# Antibody recognition of an (S)-ureidoglycine aminohydrolase cupin domain-containing protein

Target sequence: MTTNAQSTPSFAVHIPDAELEAEPLDPAQIVSGAPVVTGKVLWESADGKQVRGIWQITPGVVTDTEANELFVVVSGRATIEVEGGAVIEVGPGDAAVLREGDRTTWTVHETLRKAYHISL

Starting Fv, with VH and VL each numbered sequentially: VH: EVQLVESGGGLVQPGGSLRLSCATSGFTFEDDIMSWVRQPPGKALEWLGFIKSKANGETTEYSASVKGRFSISRDNSQSILYLQMNTLRAEDSATYYCARNDGDSYQLAYWGQGTSVTVSS VL: DIVMTQSPSSLAVSAGEKVTMSCKSSQSLLSNFSALRFIAWYQQKPGQSPKLLIYWAFHRVSGVPDRFTGSGSGTDFTLTINGVQAEDLAVYYCKQDYMGRTFGGGTKLELK

Computed backbone of the complex, before any changes:
């Protein structure tokens, strides 16, 4: 499937029903539980530095270092702790903004599915 | 200054055991993931495994090539990383490096100088 | 397992030349979570330990000269040295962290 924006017509996706592909989660990021990550890239810029997609994670606790991201939660719930900063609660209908370099801990309470835009 | 110094290498017979040590200084050792990597003479690097920080339970992951034979442990009070190697084989002959994983990228940002292990009958 | 294939296995260049070397993965290294590519480049000079140069495909480690650049997407990645210097003579390894950790076979850079 091509992700070249110049050759790809405009389209829509019903996010709750989208079929997602498994993405291995680095064991170094897992704090507790057995979370499973799946996702689907909807679009990628030609230079590879911007990505739009759908992402899902099942319950567990993971760490991450973030990129510049806007995401909207479609389903599920999580608590995101930013090192030296905020504690963010997200659930369905919420949008969140994460900054490049944020060190986070995600506590996923209910399988969370989000749509996102990331720039590097 | 971050320092990693491996020791304990040497000559060992097939089927034998050897424990390598990596003495560390210049960082808060218990906060970091630590890794072992080896390099057979004239060959490519091979990642062996890591051990998580104290806060993340010090759990370990291993490459398939050594799982079940090698174990990684750490002594956070002395800032020493260990690699216990059991059931050694000729193909385990290599220079063994310890490395400190970067907290953000999980890449191997700091490396020791290596210690040589030769498995020979 | 993800196989990392580096090419060429060796090359010889003159000082000041532009050098490119290739690393290809058997599957995509793009994270759907972070948009990062889980590939890094390491330099190993003769008799020395490896040194991290580039991580996440494009990100140069602080202190690494600007002549080193990483590029690529999907499964095809390139390390470029724009204006090779004598101190750049080394073996260069790519490594994937997407699933497990796997080094490539290396590319040896020699001076003509």
């Amino acid at each position: 499937m091509t992700t070249n924006a110049q050759s790809t017509p405009s389209f829509a996706v019903h996010i709750p029903d989208a079929e997602l592909e498994a993405e291995p989660l680095d064991p170094a990021q897992i704090v507790s539980g057995a979370p499973v990550v799946t996702g689907k890239v909807l679009w990628e810029s030609a230079d590879g530095k911007q990505v739009r997609g759908i992402w899902q994670i099942t319950p567990g606790v993971v760490t991450d270092t973030e990129a510049n991201e806007l995401f909207v939660v479609v389903s599920g719930r999580a608590t995101i702790e930013v090192e030296g900063g905020a504690v963010i609660e997200v659930g369905p209908g919420d949008a969140a903004v994460l900054r490049e370099g944020d060190r986070t801990t995600w506590t996923v309470h209910e399988t969370l599915r989000k749509a996102y835009h990331i720039s590097l | 200054e971050v320092q990693l110094v491996e020791s304990g290498g040497g000559l060992v017979q097939p089927g034998g055991s050897l424990r390598l040590s990596c003495a560390t200084s210049g960082f808060t050792f218990e906060d970091d993931i630590m890794s072992w990597v080896r390099q057979p003479p004239g060959k490519a690097l091979e990642w062996l495994g890591f051990i998580k920080s104290k806060a993340n339970g010090e759990t370990t992951e291993y490459s398939a090539s050594v799982k079940g034979r090698f174990s990684i442990s750490r002594d956070n009070s002395q800032s020493i990383l260990y690699l216990q190697m059991n059931t050694l084989r000729a193909e385990d002959s290599a220079t063994y490096y310890c490395a400190r994983n970067d907290g953000d990228s999980y890449q191997l940002a700091y490396w020791g100088q290596g210690t040589s292990v030769t498995v020979s009958s | 397992d993800i196989v990392m294939t580096q090419s060429p296995s060796s090359l010889a260049v003159s000082a000041g030349e532009k050098v490119t070397m290739s690393c290809k993965s058997s599957q995509s290294l793009l994270s759907n979570f972070s948009a990062l590519r889980f590939i890094a480049w390491y330099q190993q000079k003769p008799g020395q330990s490896p040194k991290l140069l580039i991580y996440w495909a494009f990100h140069r480690v602080s202190g690494v000269p600007d002549r080193f650049t990483g590029s690529g997407s999907g499964t095809d990645f390139t390390l470029t040295i724009n204006g090779v210097q004598a101190e750049d003579l080394a073996v260069y390894y790519c490594k994937q962290d997407y699933m497990g950790r796997t080094f490539g076979g290396g590319t040896k850079l020699e001076l003509k």

All structures and outcomes were computed, and none was measured by experiment.

## Trial 1: VL A35L

The mutation A35L enlarged VL Ala35, which lay against target Val51 and Ile118. The variant's predicted interaction lost strength against the starting design. No reliable pose emerged, suggesting that this hydrophobic patch had too little room for leucine.

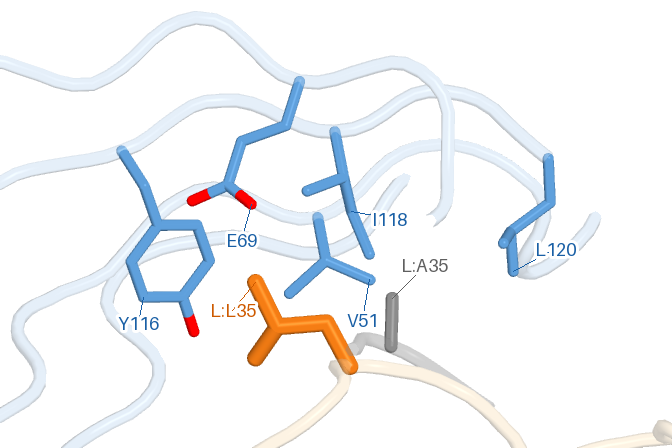
VL A35L near target Val51 and Ile118, with the old side chain gray, the new one orange and target residues blue. In every panel, a dashed line is a polar contact in that particular model; only those that persist from model to model count as bonds in the text.

## Trial 2: VL S31W/R37G

VL Ser31 hydrogen-bonded to target Glu23, while VL Arg37 formed a salt bridge with target Glu44 and bonded to the Gly48 backbone. When S31W/R37G was applied, predicted binding weakened, and the complex could not be modelled with confidence. Tryptophan's bulk or the lost charge could have been responsible.

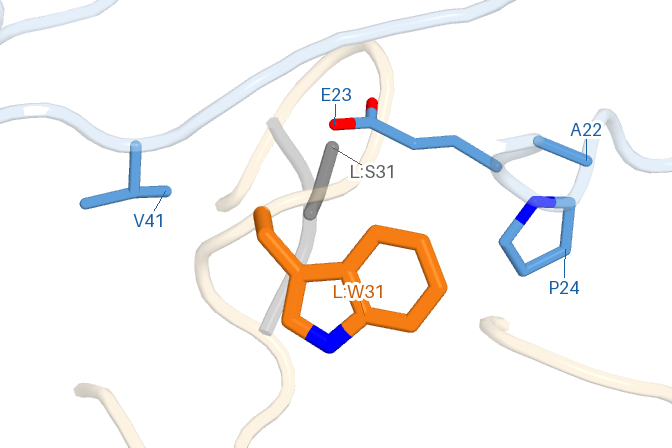
VL S31W near target Glu23, Pro24 and Val41.

## Trial 3: VH G103R

Through G103R, arginine replaced VH Gly103, which only grazed target Thr65. Predicted affinity rose, and the variant became the running best. The new side chain packed against the target's own Arg103, and VL Leu36 gained contact with target Leu120. The added packing apparently outweighed repulsion between the arginines.

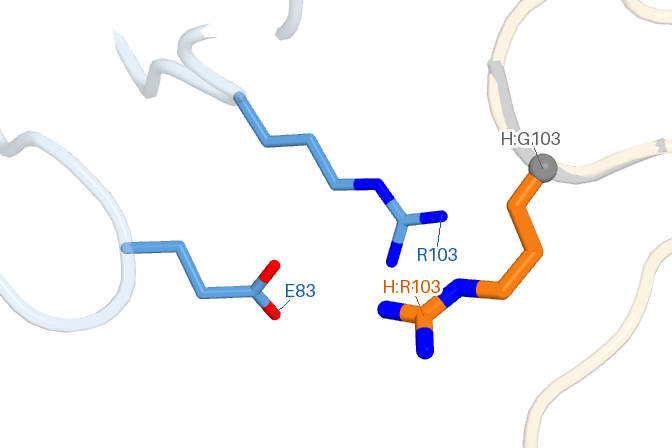
VH G103R near target Glu83 and Arg103.

## Trial 4: VH F50P

VH Phe50 rested on Pro27 and Ala28 in a target helix. By the model's reckoning, the F50P variant was a much weaker binder than the running best. It had no dependable pose. Proline removed a broad aromatic surface and may also have distorted the CDR-H2 backbone.

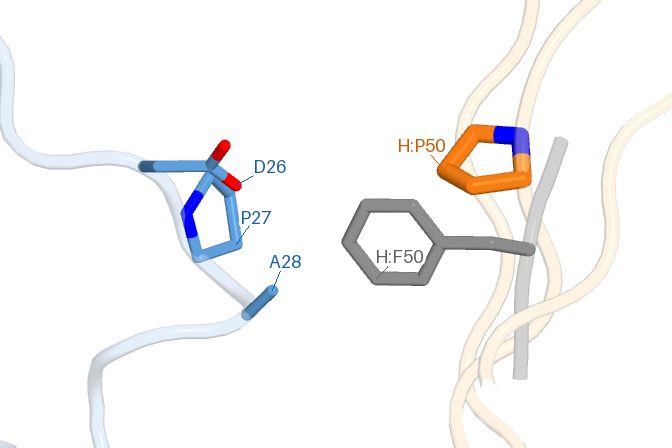
VH F50P near target Pro27 and Ala28.

## Trial 5: VH Y106D/VL Y98L

VH Tyr106 packed against target Ala28 and Gln29 and hydrogen-bonded to Thr63, while VL Tyr98 lay on target Glu23 and Pro24. The double mutant was predicted to bind far more loosely than the running best, and its placement was uncertain. Losing either ring could have mattered, as could adding aspartate near an acidic surface.

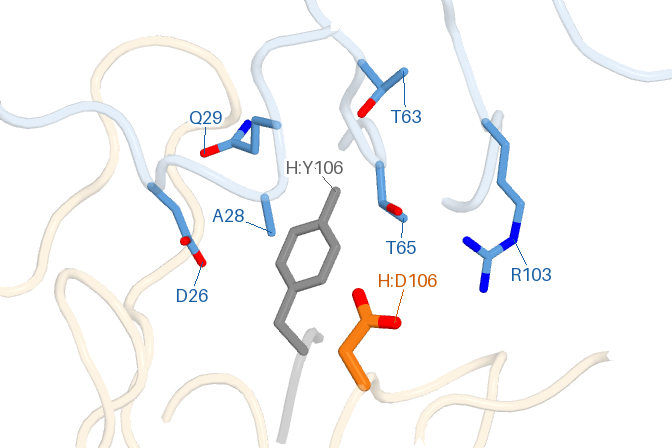
VH Y106D near target Ala28, Gln29 and Thr63.

## Trial 6: VL F33I

In the running best, VL Phe33 touched target Glu23, Val37, Trp55 and Tyr116, bonding to the last through its backbone. The F33I variant's predicted interaction kept about the same strength, and the mutation was not retained. Isoleucine preserved the backbone bond and most of the packing, and reached target Gly39. An aromatic ring seemed dispensable in this pose.

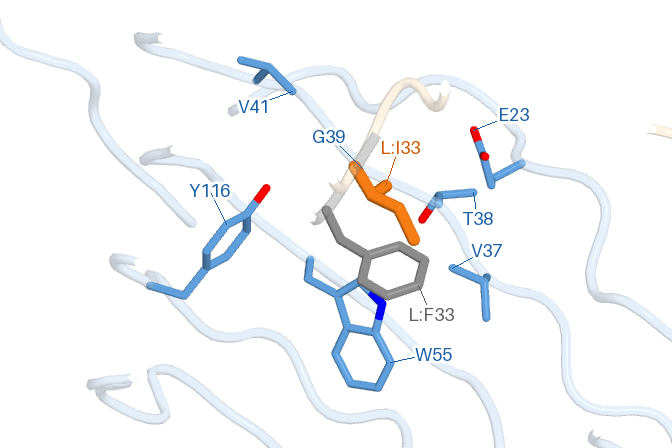
VL F33I near target Val37, Gly39, Trp55 and Tyr116.

## Trial 7: VH R103S/VL R37M

VH Arg103 leaned on target Arg103, and VL Arg37 paired with target Glu44. When serine and methionine replaced them, predicted binding weakened sharply, leaving no credible pose. Serine presumably surrendered the packing, and methionine could not form a salt bridge, but their effects could not be separated.

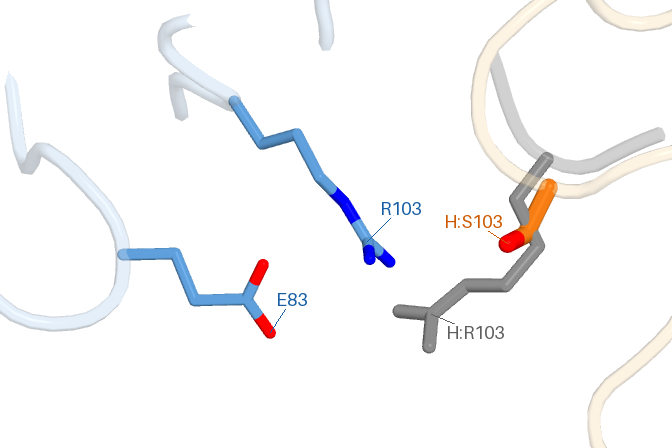
VH R103S near target Glu83 and Arg103.

## Trial 8: VL F33Y

The mutation F33Y added a hydroxyl to VL Phe33, whose neighbors were target Glu23, Val37, Trp55 and Tyr116. Predicted affinity rose greatly, making this the running best.

The pose shifted, and VL Tyr33 hydrogen-bonded to target Gln29 and Asp64 while packing against the latter. VL Leu30 gained target Val41 and Glu44, although VH Tyr106 left target Gln29. The hydroxyl probably secured a polar site that neither phenylalanine nor isoleucine could satisfy.

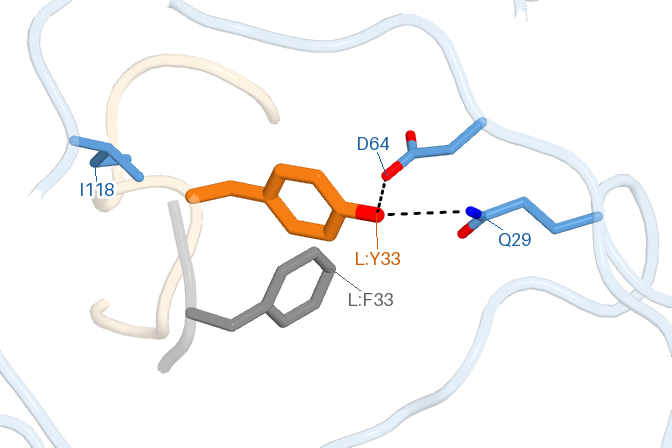
VL F33Y near target Gln29 and Asp64, with the old binder laid onto the new pose.

## Trial 9: VL R101Y

VL Arg101 formed a salt bridge with target Asp26. By the model's reckoning, the R101Y variant bound far more weakly than the running best. No convincing complex emerged, probably because neutral tyrosine could not replace the charge pair.

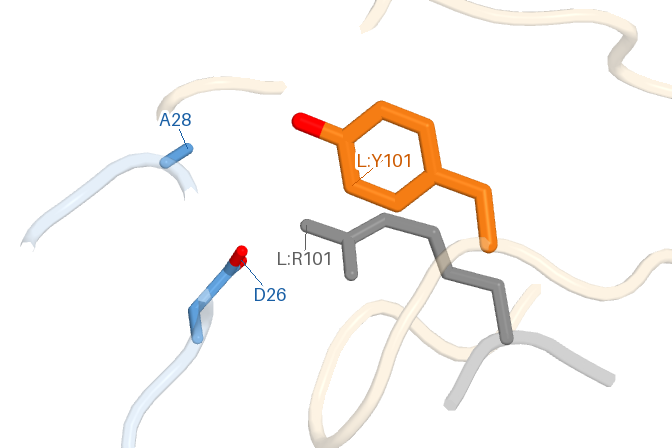
VL R101Y near target Asp26 and Ala28.

## Trial 10: VL L36I

VL Leu36 nestled against target Gly48, Lys49 and Leu120. The L36I variant was predicted to be a much looser binder than the running best. Isoleucine kept those neighbors, so the local contacts did not explain the decline. VL Leu30, however, lost target Val41 and Glu44, hinting that branching nearer the backbone disturbed CDR-L1.

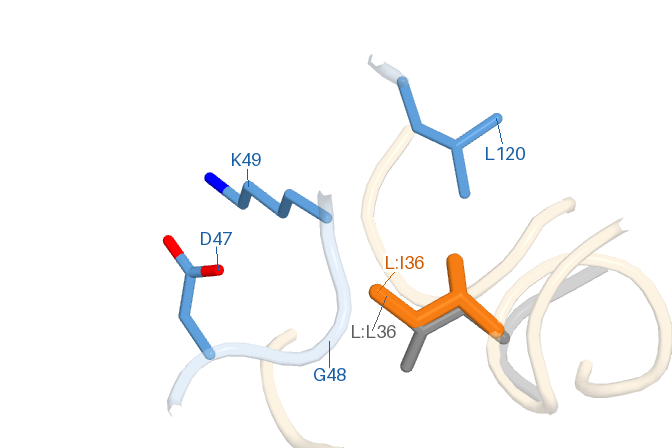
VL L36I near target Gly48, Lys49 and Leu120.

## Trial 11: VL S31P

VL Ser31 now only brushed target Glu23, Val41, Val51 and Tyr116. The S31P variant's predicted interaction lost considerable strength against the running best. Proline grazed only Val41, while VL Tyr33 lost target Asp64 and VL Leu30 lost target Glu44. Constraining the backbone probably displaced these neighboring side chains.

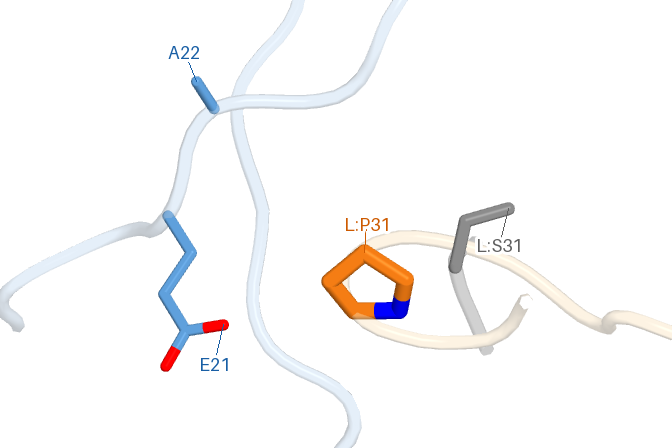
VL S31P near target Glu21 and Ala22, with the old binder laid onto the new pose.

## Trial 12: VL L36I/D97N

VL Leu36 contacted target Gly48, Lys49 and Leu120, whereas VL Asp97 had no steady partner. When L36I/D97N was applied, predicted binding weakened relative to the running best. Isoleucine again kept the same neighbors, and asparagine just reached target Asp26. The decline was smaller than with L36I alone, so removing a negative charge near Asp26 may have compensated in part.

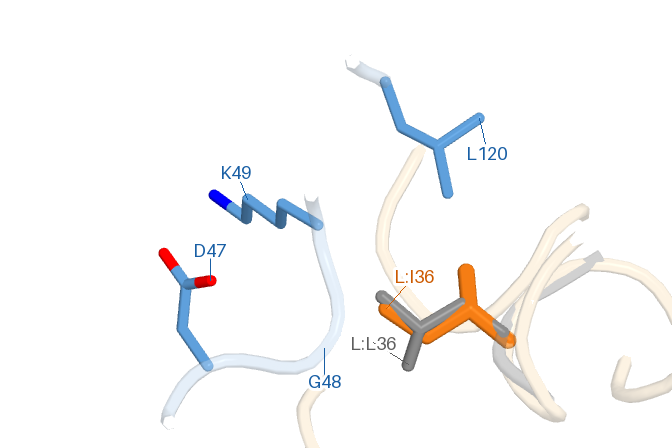
VL L36I near target Gly48, Lys49 and Leu120.

## Trial 13: VL S34R

Through S34R, arginine replaced VL Ser34, which hydrogen-bonded to the backbone of target Gly48. Predicted affinity fell steeply. Arginine formed a salt bridge with target Glu23, but the Gly48 bond disappeared, VL Asn32 lost target Trp55 and Tyr116, and VL Leu30 lost target Val41. The new charge pair apparently came at the expense of the loop's fit.

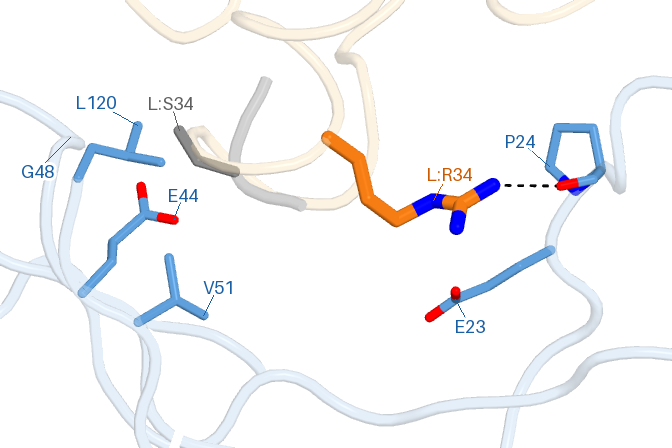
VL S34R near target Glu23 and Gly48.

## Trial 14: VL L36F

The mutation L36F placed a ring where VL Leu36 met target Gly48, Lys49 and Leu120. By the model's reckoning, the variant was far weaker than the running best. Phenylalanine retained only Leu120, and VL Tyr33 stopped packing against target Asp64. Together with L36I, this suggested that the site depended on leucine's shape as well as its hydrophobicity.

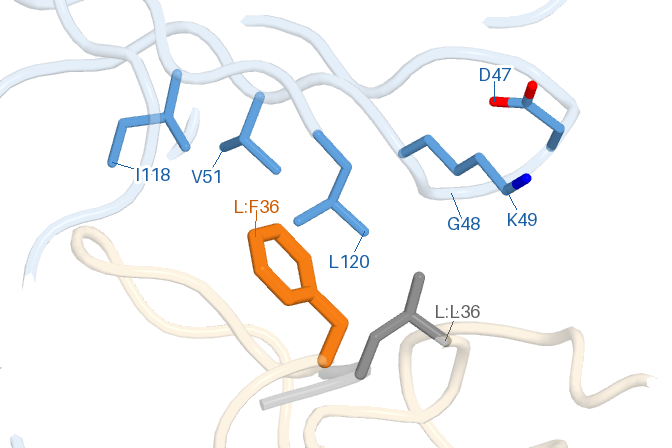
VL L36F near target Gly48, Lys49 and Leu120.

## Trial 15: VL N32S/H59K

VL Asn32 lay against target Trp55 and Tyr116, and VL His59 made only glancing contact with target Glu100. The N32S/H59K variant was predicted to bind more tightly than the running best, and both mutations were kept.

Serine preserved the packing and added hydrogen bonds to target Glu23 and Tyr116, while lysine formed a salt bridge with target Glu100. VL Arg37 also paired with target Asp64, although VL Met99 lost target Pro24. Either mutation, or both, could have supplied the gain.

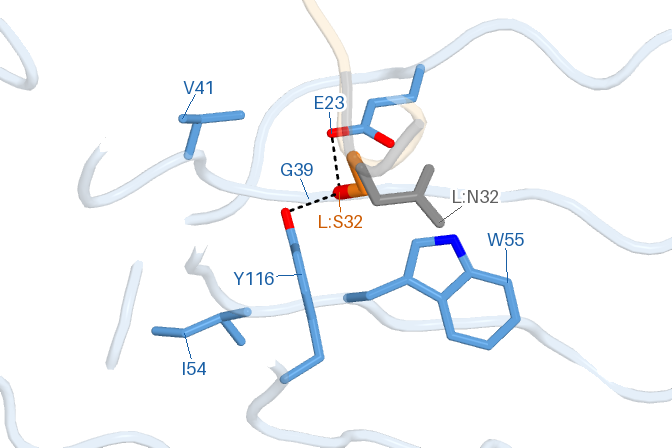
VL N32S near target Glu23, Trp55 and Tyr116.

## What the target favored

The best design overall carried VH G103R and VL N32S/F33Y/H59K. It had a confidently modelled interface and was predicted to bind far better than the starting design.

Final Fv: VH: EVQLVESGGGLVQPGGSLRLSCATSGFTFEDDIMSWVRQPPGKALEWLGFIKSKANGETTEYSASVKGRFSISRDNSQSILYLQMNTLRAEDSATYYCARNDRDSYQLAYWGQGTSVTVSS VL: DIVMTQSPSSLAVSAGEKVTMSCKSSQSLLSSYSALRFIAWYQQKPGQSPKLLIYWAFKRVSGVPDRFTGSGSGTDFTLTINGVQAEDLAVYYCKQDYMGRTFGGGTKLELK

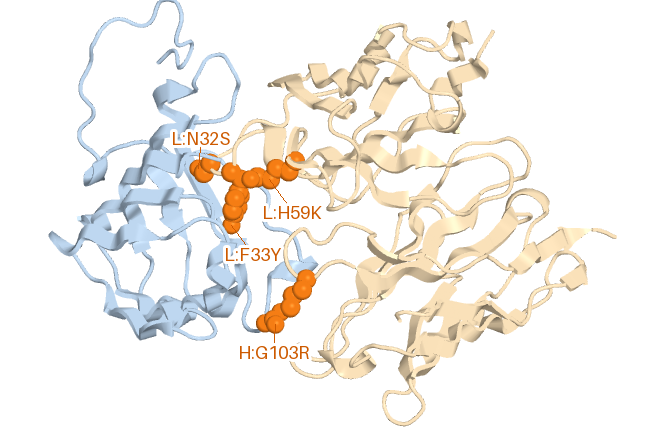
The final complex, with the target pale blue, the binder pale orange and side chains differing from the start shown as orange spheres.

The predictions favored a closely fitted CDR-L1. Its tyrosine at VL 33 bonded to target Gln29 and Asp64, its leucine at VL 36 fitted against target Gly48, Lys49 and Leu120, and small residues at VL 31, 32, 34 and 35 appeared to preserve its shape.

Elsewhere, aromatic rings at VH 50, VH 106 and VL 98 covered the target from Pro24 to Gln29. Positive side chains at VL 101, VL 37, VL 59 and VH 103 met target Asp26, Asp64, Glu100 and Glu83, respectively, while VH Asp104 paired with target Arg103. Among these positions, only VH 50, VH 103 and VL 101 were tested singly.

The predictions argued against proline at VH 50 or VL 31, larger side chains at VL 34 or 35, isoleucine or phenylalanine at VL 36, and removing the charge at VL 101. They favored new polar contacts that left the surrounding packing largely intact.